A nanobody against a bacterial YdhG-like domain

The surface this nanobody covers on its target, a bacterial YdhG-like domain-containing protein, takes in two helical stretches, the loops that follow them and a little of a strand. Acidic and polar side chains lie there beside hydrophobic ones.

The target sequence is MAENKTKPTGVSPTKFINELEDPQQRKDCKQLVKMMKSATGEKAVMWGPSIVGFGAYHYKYASGHEGDMMIVGFAPRKSQLSLYLSCDIQQSADLLAKLGKHKTGKGCLYIKKLEDVDQDVLTALIQRGIDEVEQKHPQT

The starting binder is DVQLVESGGGLVQPGGSLRLSCAASESISSLPRVAWYRQGPGEQRELVAVIRSNDSTKYADSVKGRFTISRDNAKNMVYLLMSNLRPEDTAVYYCNRPFRTPWGQGTQVTVSS

A model of the two together, with the target as the first chain:
């Protein structure tokens, strides 16, 4: 799992998404905004130049490293969508087996398009990631 | 912001039952998640149970089979029914939306003979 140390920006996620050249990615990203906003209750915020994130939590590791991170999010990439679900992919084999076409790596889920996956299963993965963040990083 | 106020705590003997209430200042039907937490003496706050807008739930392993979270949208209430209580369940219990601050005052549950 990759920890994203990018911080929130004031850039509009709606503008970022509307400026994507690929119509399929624009449509999919708008749907991902709906899904993740519904799951978290948080509005979309840009984290760095290309990541659309939802919510924030504070982490503090035993090493003393601490910071803020989005709860869930996504980034459109040239040939795929990167989904930052904050869940342990290894503990999600049950849902991944039902998801549809995807790849995994370093705590990220990669899909080419939303049409390739079952969106109810994806919602369950998003919910599991939110649960895991809350369990591991209780806020004061 | 939505305010969530806890009540229903008290003293109960081991094996007993207690129902905690969480009253919301606004409609809970639009909240994606509401959760109960607890903090025992000298311990960090831990998640106990979550209920989501579609009524799915999740429980900490330590309370599975003994506690039930539920909600009543018409009354803007979330409940935690605690059964077969143990001394280890002694804590201040809080209701909150995940990832939100500040925390309420909580409601004390004491399980003692």
């Amino acid at each position: 799992m990759a920890e994203n140390k990018t911080k929130p920006t004031g850039v509009s996620p709606t503008k970022f998404i509307n400026e994507l050249e690929d119509p399929q990615q624009r449509k999919d990203c708008k749907q991902l905004v709906k899904m993740m906003k519904s799951a978290t209750g948080e509005k979309a915020v840009m984290w760095g130049p290309s990541i659309v994130g939802f919510g924030a939590y504070h982490y503090k590791y035993a090493s003393g490293h601490e910071g803020d991170m989005m709860i869930v999010g996504f980034a459109p990439r040239k040939s795929q969508l990167s989904l930052y679900l904050s869940c342990d992919i290894q503990q999600s084999a049950d849902l991944l087996a039902k998801l549809g076409k995807h790849k995994t790596g370093k705590g990220c889920l990669y899909i080419k398009k939303l049409e390739d996956v079952d969106q109810d299963v994806l919602t369950a993965l998003i919910q599991r990631g939110i649960d895991e963040v809350e369990q591991k990083h209780p806020q004061t | 912001d939505v305010q969530l106020v806890e009540s229903g705590g008290g003293l109960v003997q081991p094996g007993g039952s207690l129902r905690l209430s969480c009253a919301a200042s606004e409609s809970i039907s639009s909240l994606p998640r509401v959760a109960w937490y607890r903090q025992g003496p000298g311990e960090q706050r831990e998640l106990v149970a979550v209920i989501r807008s579609n009524d799915s739930t999740k429980y900490a392993d330590s309370v599975k089979g003994r506690f039930t979270i539920s909600r009543d949208n018409a009354k803007n209430m979330v409940y935690l029914l605690m059964s077969n209580l143990r001394p280890e369940d002694t804590a201040v219990y809080y209701c909150n939306r995940p990832f939100r601050t500040p925390w309420g005052q909580g409601t004390q549950v004491t399980v003692s003979s």

Residues are numbered sequentially along each chain, not by an antibody scheme. Every structure and every change in binding described here is computed, and none is measured in the lab. Each variant is built on the best design so far and compared with it.

The binder is first changed by isoleucine in place of both Leu31 and Ser56, and lysine in place of Arg100. Only Arg100, in CDR3, has a steady contact, a salt bridge to target Glu42. What follows is a predicted enhancement of binding, and all three substitutions are kept. Lysine preserves the bridge and the isoleucines make no lasting contact, while binder Tyr37 loses target Glu134 and binder Arg52 loses its hydrogen bond to target Gln127. The contacts do not explain the gain.

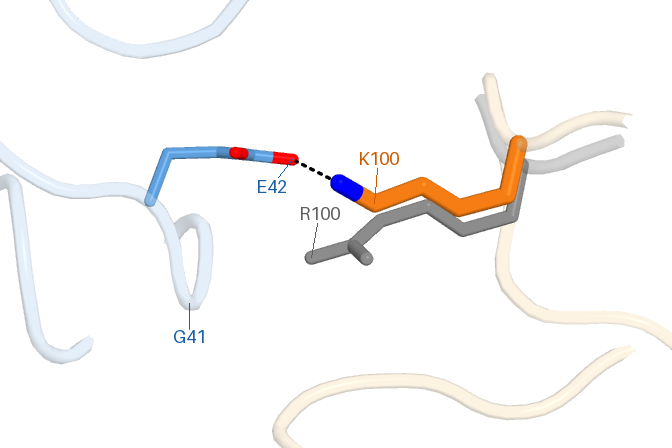
Lysine in place of Arg100 near target Gly41 and Glu42, with the old side chain gray, the new one orange and target residues blue. Here and below, any dashes link polar atoms that lie close in one sampled model; a bond that most other predictions lack is treated as absent in the text.

The next variant has proline in place of Arg33, arginine in place of Val50 and phenylalanine in place of Pro98. Arg33, in CDR1, hydrogen-bonds to target Gln127, lies against Ile130 and forms salt bridges with Asp131 and Glu134. Val50 grazes that same glutamate, and Pro98 rests on it. Under these substitutions, predicted affinity drops steeply. No reliable binding arrangement emerges, and the blame cannot be divided among them.

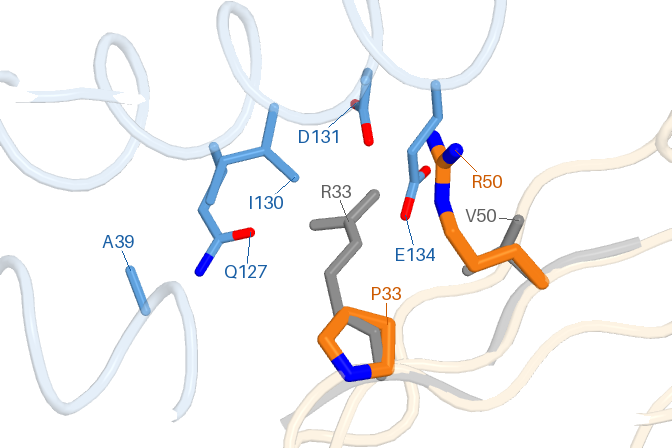
Proline in place of Arg33 and arginine in place of Val50, laid onto the earlier pose near target Asp131 and Glu134.

With phenylalanine in place of Arg33 and isoleucine in place of Val50, both beside target Glu134, the modelled complex seems far more loosely bound. Its placement is uncertain. Isoleucine is a modest change, so the likelier cause is an uncharged ring facing the target's carboxylates.

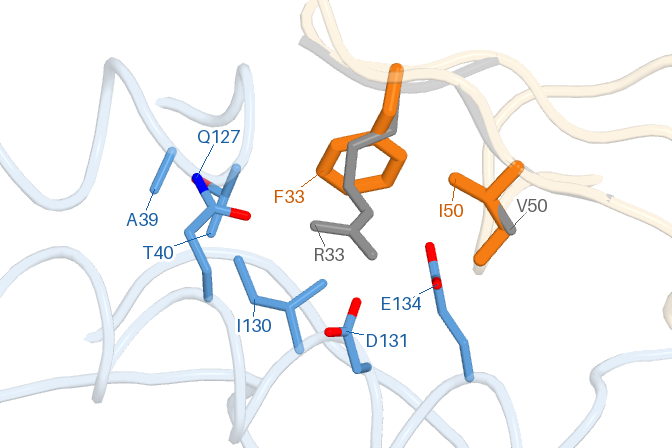
Phenylalanine in place of Arg33 and isoleucine in place of Val50, overlaid on the earlier pose by target Ile130, Asp131 and Glu134.

Phenylalanine in place of Arg33 is now paired with tryptophan in place of Lys100, the partner of target Glu42. What follows is a large predicted impairment. The binder finds no dependable position, plausibly because neither ring can replace a salt bridge.

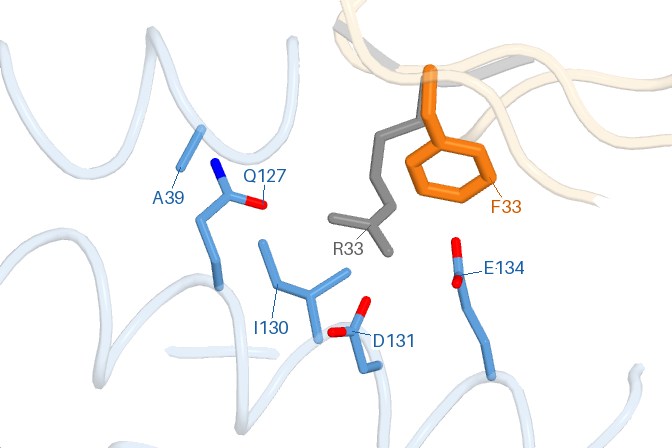
Phenylalanine in place of Arg33, set on the earlier pose near target Gln127, Asp131 and Glu134.

Lys58, in CDR2, lies against target Asp131 and pairs with its charge. Under arginine in place of Lys58, predicted affinity moves upward, and the substitution is carried forward. Arginine keeps Asp131 and also bridges to Glu134. Its broad guanidinium group probably spans these acids, a helical turn apart, better than lysine's single amino group.

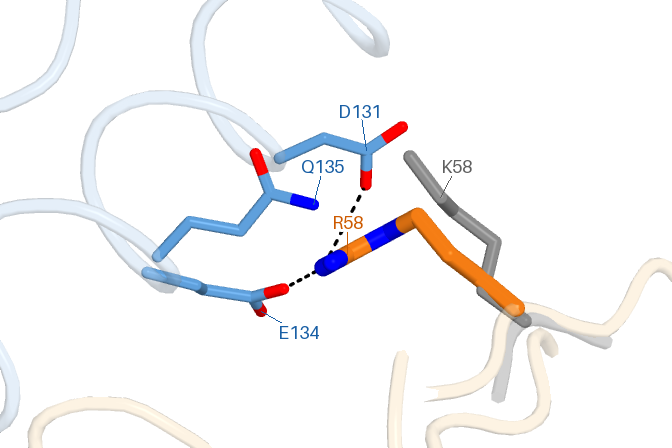
Arginine in place of Lys58 beside target Asp131, Glu134 and Gln135.

Arg33 engages those same acids, along with target Gln127 and Ile130. With lysine in place of Arg33 and nothing else altered, the modelled complex seems much more loosely bound. No trustworthy pose remains. Since the charge is unchanged, this position appears to need arginine's reach and its ability to donate hydrogen bonds in several directions.

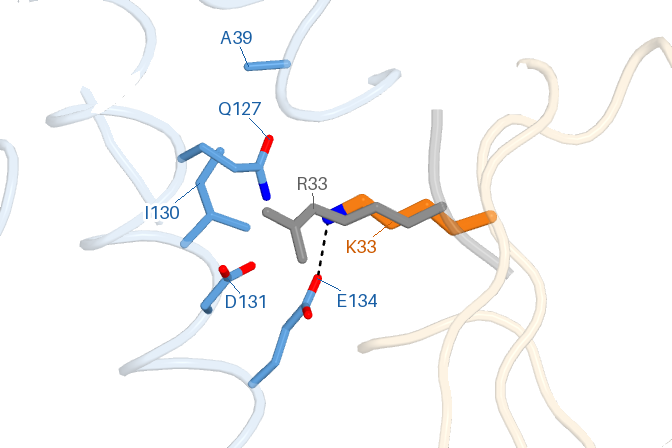
Lysine in place of Arg33 near target Gln127, Ile130, Asp131 and Glu134.

The binder is next changed by glycine in place of Arg58 and tyrosine in place of Phe99. Arg58 bridges the acidic pair, while Phe99, in CDR3, nestles among target Tyr57, Ile71, Ile130, Val133 and Glu134. Binding is predicted to suffer badly, and the binder's position becomes doubtful. The lost salt bridges could account for this, as could a hydroxyl pushed into a mostly hydrophobic patch.

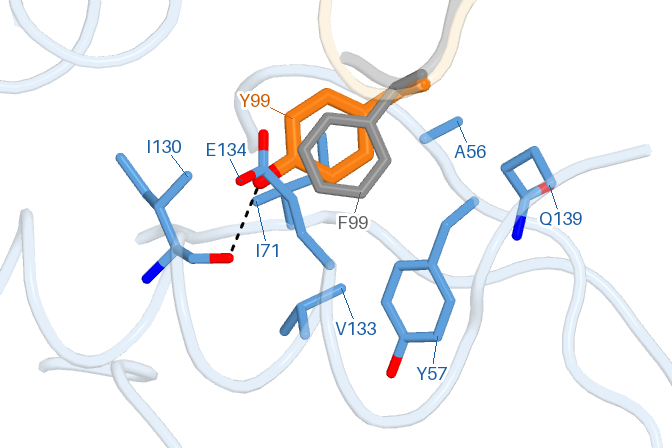
Tyrosine in place of Phe99 among target Tyr57, Ile71, Ile130 and Val133.

Under threonine in place of Arg58 and valine in place of Phe99, which alter the same contacts, predicted affinity falls sharply. Again no firm pose results. Both variants remove the charge at position 58, so neither shows that the ring at 99 is required.

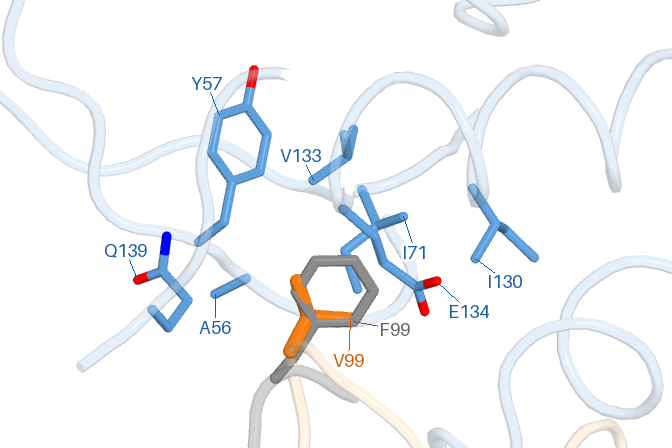
Valine in place of Phe99 near target Ile71, Val133 and Glu134.

Another variant carries tyrosine in place of Arg33, lysine in place of Arg58 and arginine in place of Phe99, all at positions touching target Glu134. The modelled complex seems far looser, with no settled arrangement. Lysine has already been tolerated at 58, so suspicion falls on the other two substitutions.

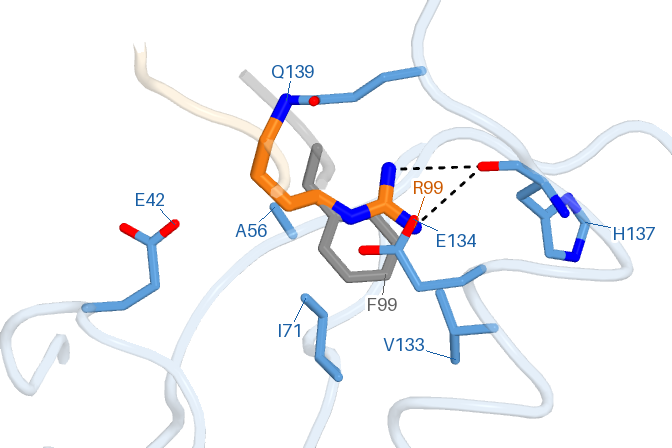
Arginine in place of Phe99 near target Glu42, Ile71 and Glu134.

Thr101, in CDR3, has no steady contact with the target. The binder is changed by arginine in place of Thr101, and what follows is a predicted enhancement, so the arginine stays. It hydrogen-bonds to the backbone of Thr140, the target's last residue, which the shorter threonine presumably cannot reach.

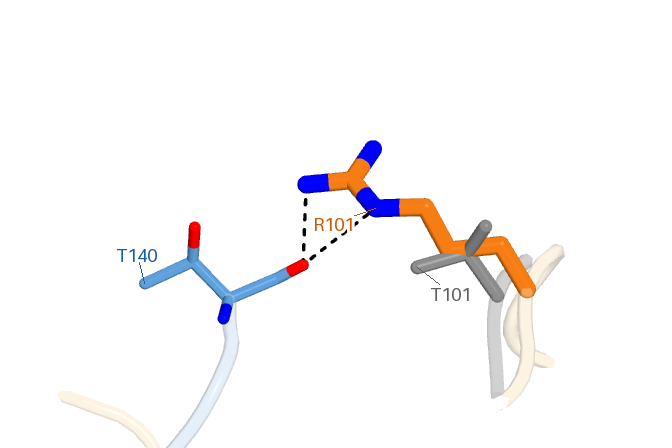
Arginine in place of Thr101 beside target Thr140.

Tyrosine in place of Arg33 now comes with lysine in place of Arg58 and threonine in place of Arg101. The first two arginines hold the acidic pair, and the third holds target Thr140. Predicted affinity moves far downward, and no credible pose is found. The lysine and threonine merely restore an earlier design that did have a defined interface, which points to the loss of Arg33.

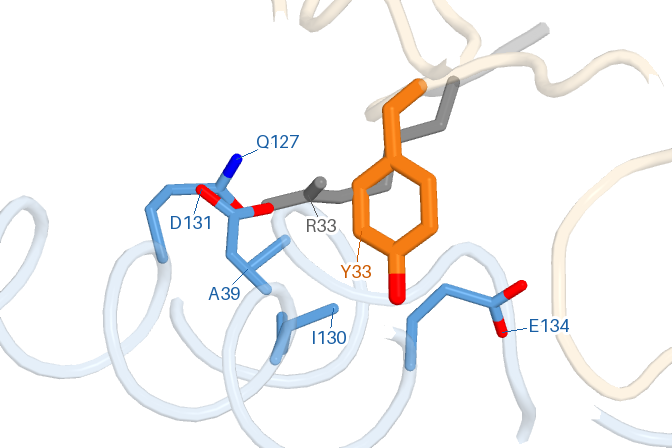
Tyrosine in place of Arg33 near target Gln127, Asp131 and Glu134.

Arg52, in CDR2, rests against target Gln127. With leucine in place of Arg52 and threonine in place of Arg101, the partner of target Thr140, the modelled complex seems much more loosely bound. The pose is unreliable. Threonine was workable before, so leucine is the probable cause. The light contact of Arg52 hardly explains this, though its charge may help near an acidic surface.

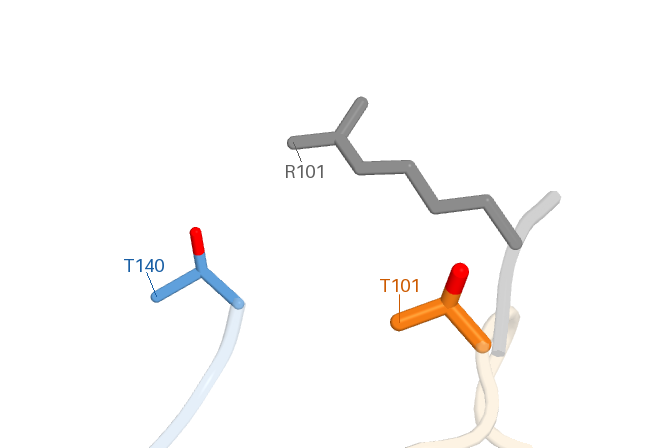
Threonine in place of Arg101 near target Thr140.

The binder is changed by histidine in place of Arg33, asparagine in place of Pro98 and arginine in place of Lys100. The first two positions touch target Glu134, and the third pairs with Glu42. What follows is a severe predicted impairment, without a clear pose. Histidine is short and mostly uncharged, so it is probably a poor stand-in for Arg33, although the asparagine may contribute.

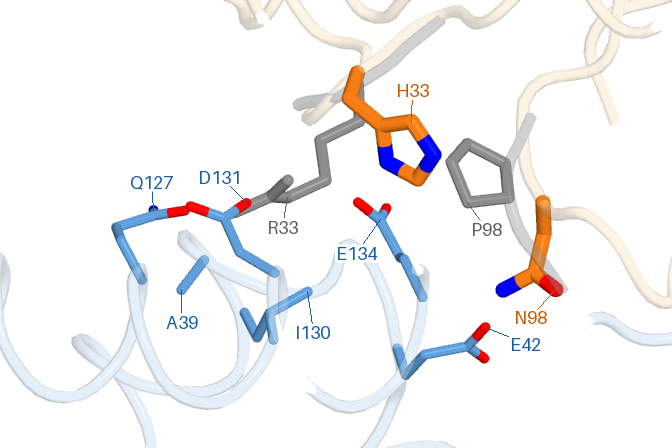
Histidine in place of Arg33 and asparagine in place of Pro98, laid onto the earlier pose near target Glu42, Asp131 and Glu134.

Val34, in CDR1, makes no lasting contact with the target. Under methionine in place of Val34, predicted affinity stays about level, and the variant is not adopted. Methionine makes no steady contact either, which fits the lack of effect.

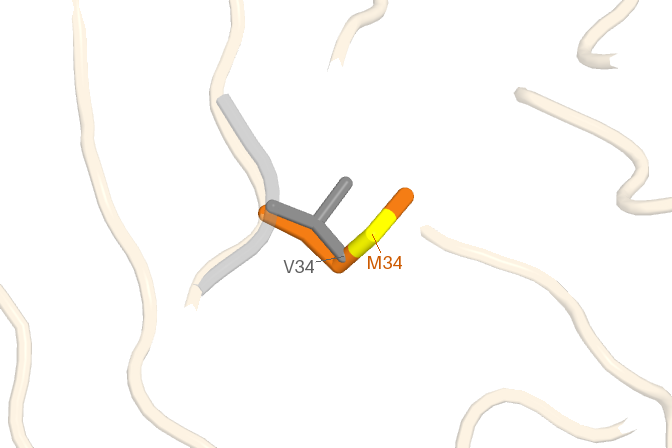
Methionine in place of Val34, with no target residue close enough to draw.

With asparagine in place of Arg33 and glutamine in place of Arg52, both of which touch target Gln127, the modelled complex seems far more weakly held. Its geometry is uncertain. Amides can form hydrogen bonds, but they lack the charge that this acidic helix appears to favor.

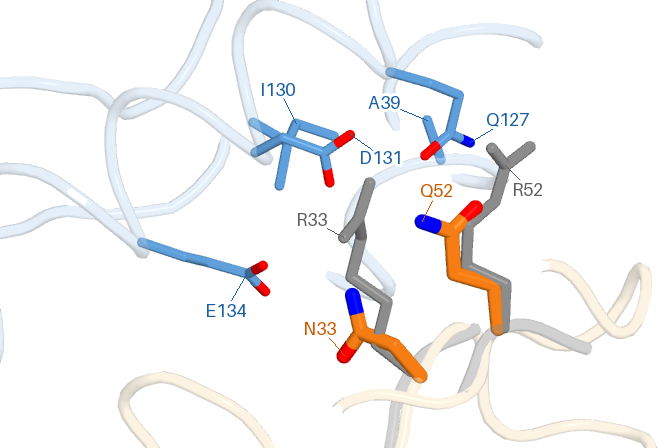
Asparagine in place of Arg33 and glutamine in place of Arg52, overlaid on the earlier pose near target Gln127 and Asp131.

Methionine in place of Val34 returns, together with aspartate in place of Ser53 in CDR2. Neither old residue steadily touches the target. What follows is a predicted enhancement, and both are kept. Because methionine alone made little difference, the gain likely comes from the aspartate or the pairing. Neither new residue gains a contact, so the mechanism is unclear.

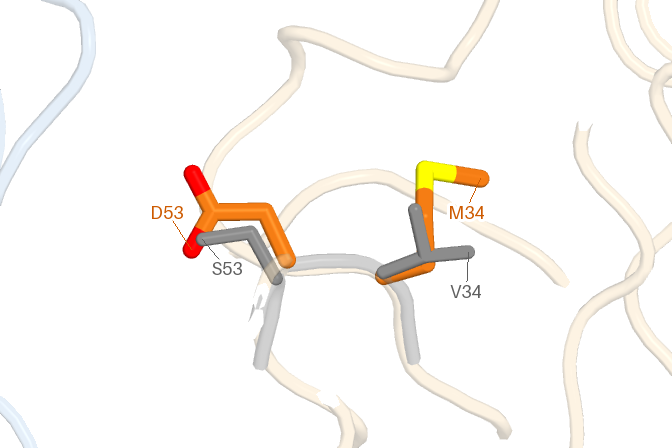
Methionine in place of Val34 and aspartate in place of Ser53, with no target residue near enough to show.

The next variant has lysine in place of both Pro32 and Arg33, and serine in place of Arg101. Pro32 lies against target Ala39 and Gly41, Arg33 holds the acidic helix, and Arg101 reaches target Thr140. Predicted affinity moves steeply downward, leaving no dependable pose. Lysine at 33 had this effect alone, so little can be inferred about the other two.

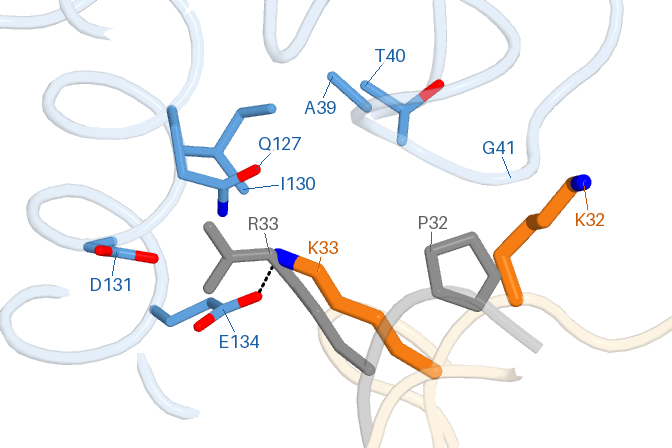
Lysine in place of both Pro32 and Arg33, near target Ala39, Gly41, Asp131 and Glu134.

Pro98 rests on target Glu134, and Phe99 now touches that residue, Tyr57, Ile71 and Val133. With leucine in place of Pro98 and serine in place of Phe99, the modelled complex seems far more tightly bound, and both are kept. The binder shifts. Leu98 settles against target Glu42 and Ile71, while Ser99 hydrogen-bonds to Glu134 through both backbone and side chain and touches Gln139. Binder Tyr37 regains Glu134, Pro32 moves from target Ala39 to Ser38, and Arg33 gives up target Gln127. Leucine seems to take over part of the ring's hydrophobic role, freeing position 99 for polar contacts, but neither substitution is tested alone.

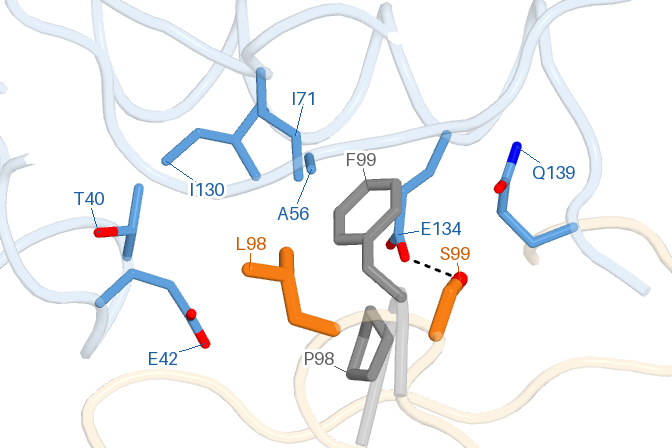
Leucine in place of Pro98 and serine in place of Phe99, near target Glu42, Ile71, Glu134 and Gln139.

This variant is the best overall, with a confidently modelled interface and predicted binding far stronger than at the start. It carries Ile31, Met34, Asp53, Ile56, Arg58, Leu98, Ser99, Lys100 and Arg101.

Its sequence is DVQLVESGGGLVQPGGSLRLSCAASESISSIPRMAWYRQGPGEQRELVAVIRDNDITRYADSVKGRFTISRDNAKNMVYLLMSNLRPEDTAVYYCNRLSKRPWGQGTQVTVSS

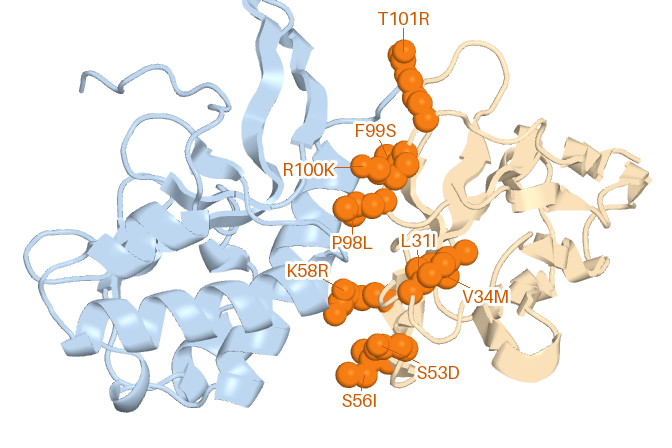
The whole final complex, with the target pale blue, the binder pale orange and side chains that differ from the start as orange spheres.

The predictions favor, above all, a binder that meets target Asp131 and Glu134 with arginine. Binder Arg33 bridges both, and every variant lacking it fares far worse, even with lysine there. Arginine is also preferred at 58, where it ends up paired with Asp131, and appears to be needed at 52, beside target Gln127 and Ala39. Around this core, the favored design offers target Glu42 a positive charge from position 100 and reaches target Thr140 with arginine at 101.

In CDR3, the predictions favor leucine at 98 against target Ile71 together with serine at 99, which joins framework Tyr37 in hydrogen-bonding to Glu134. They argue against replacing Arg33 at all, and against trading the positive charges that face this surface for neutral or aromatic side chains.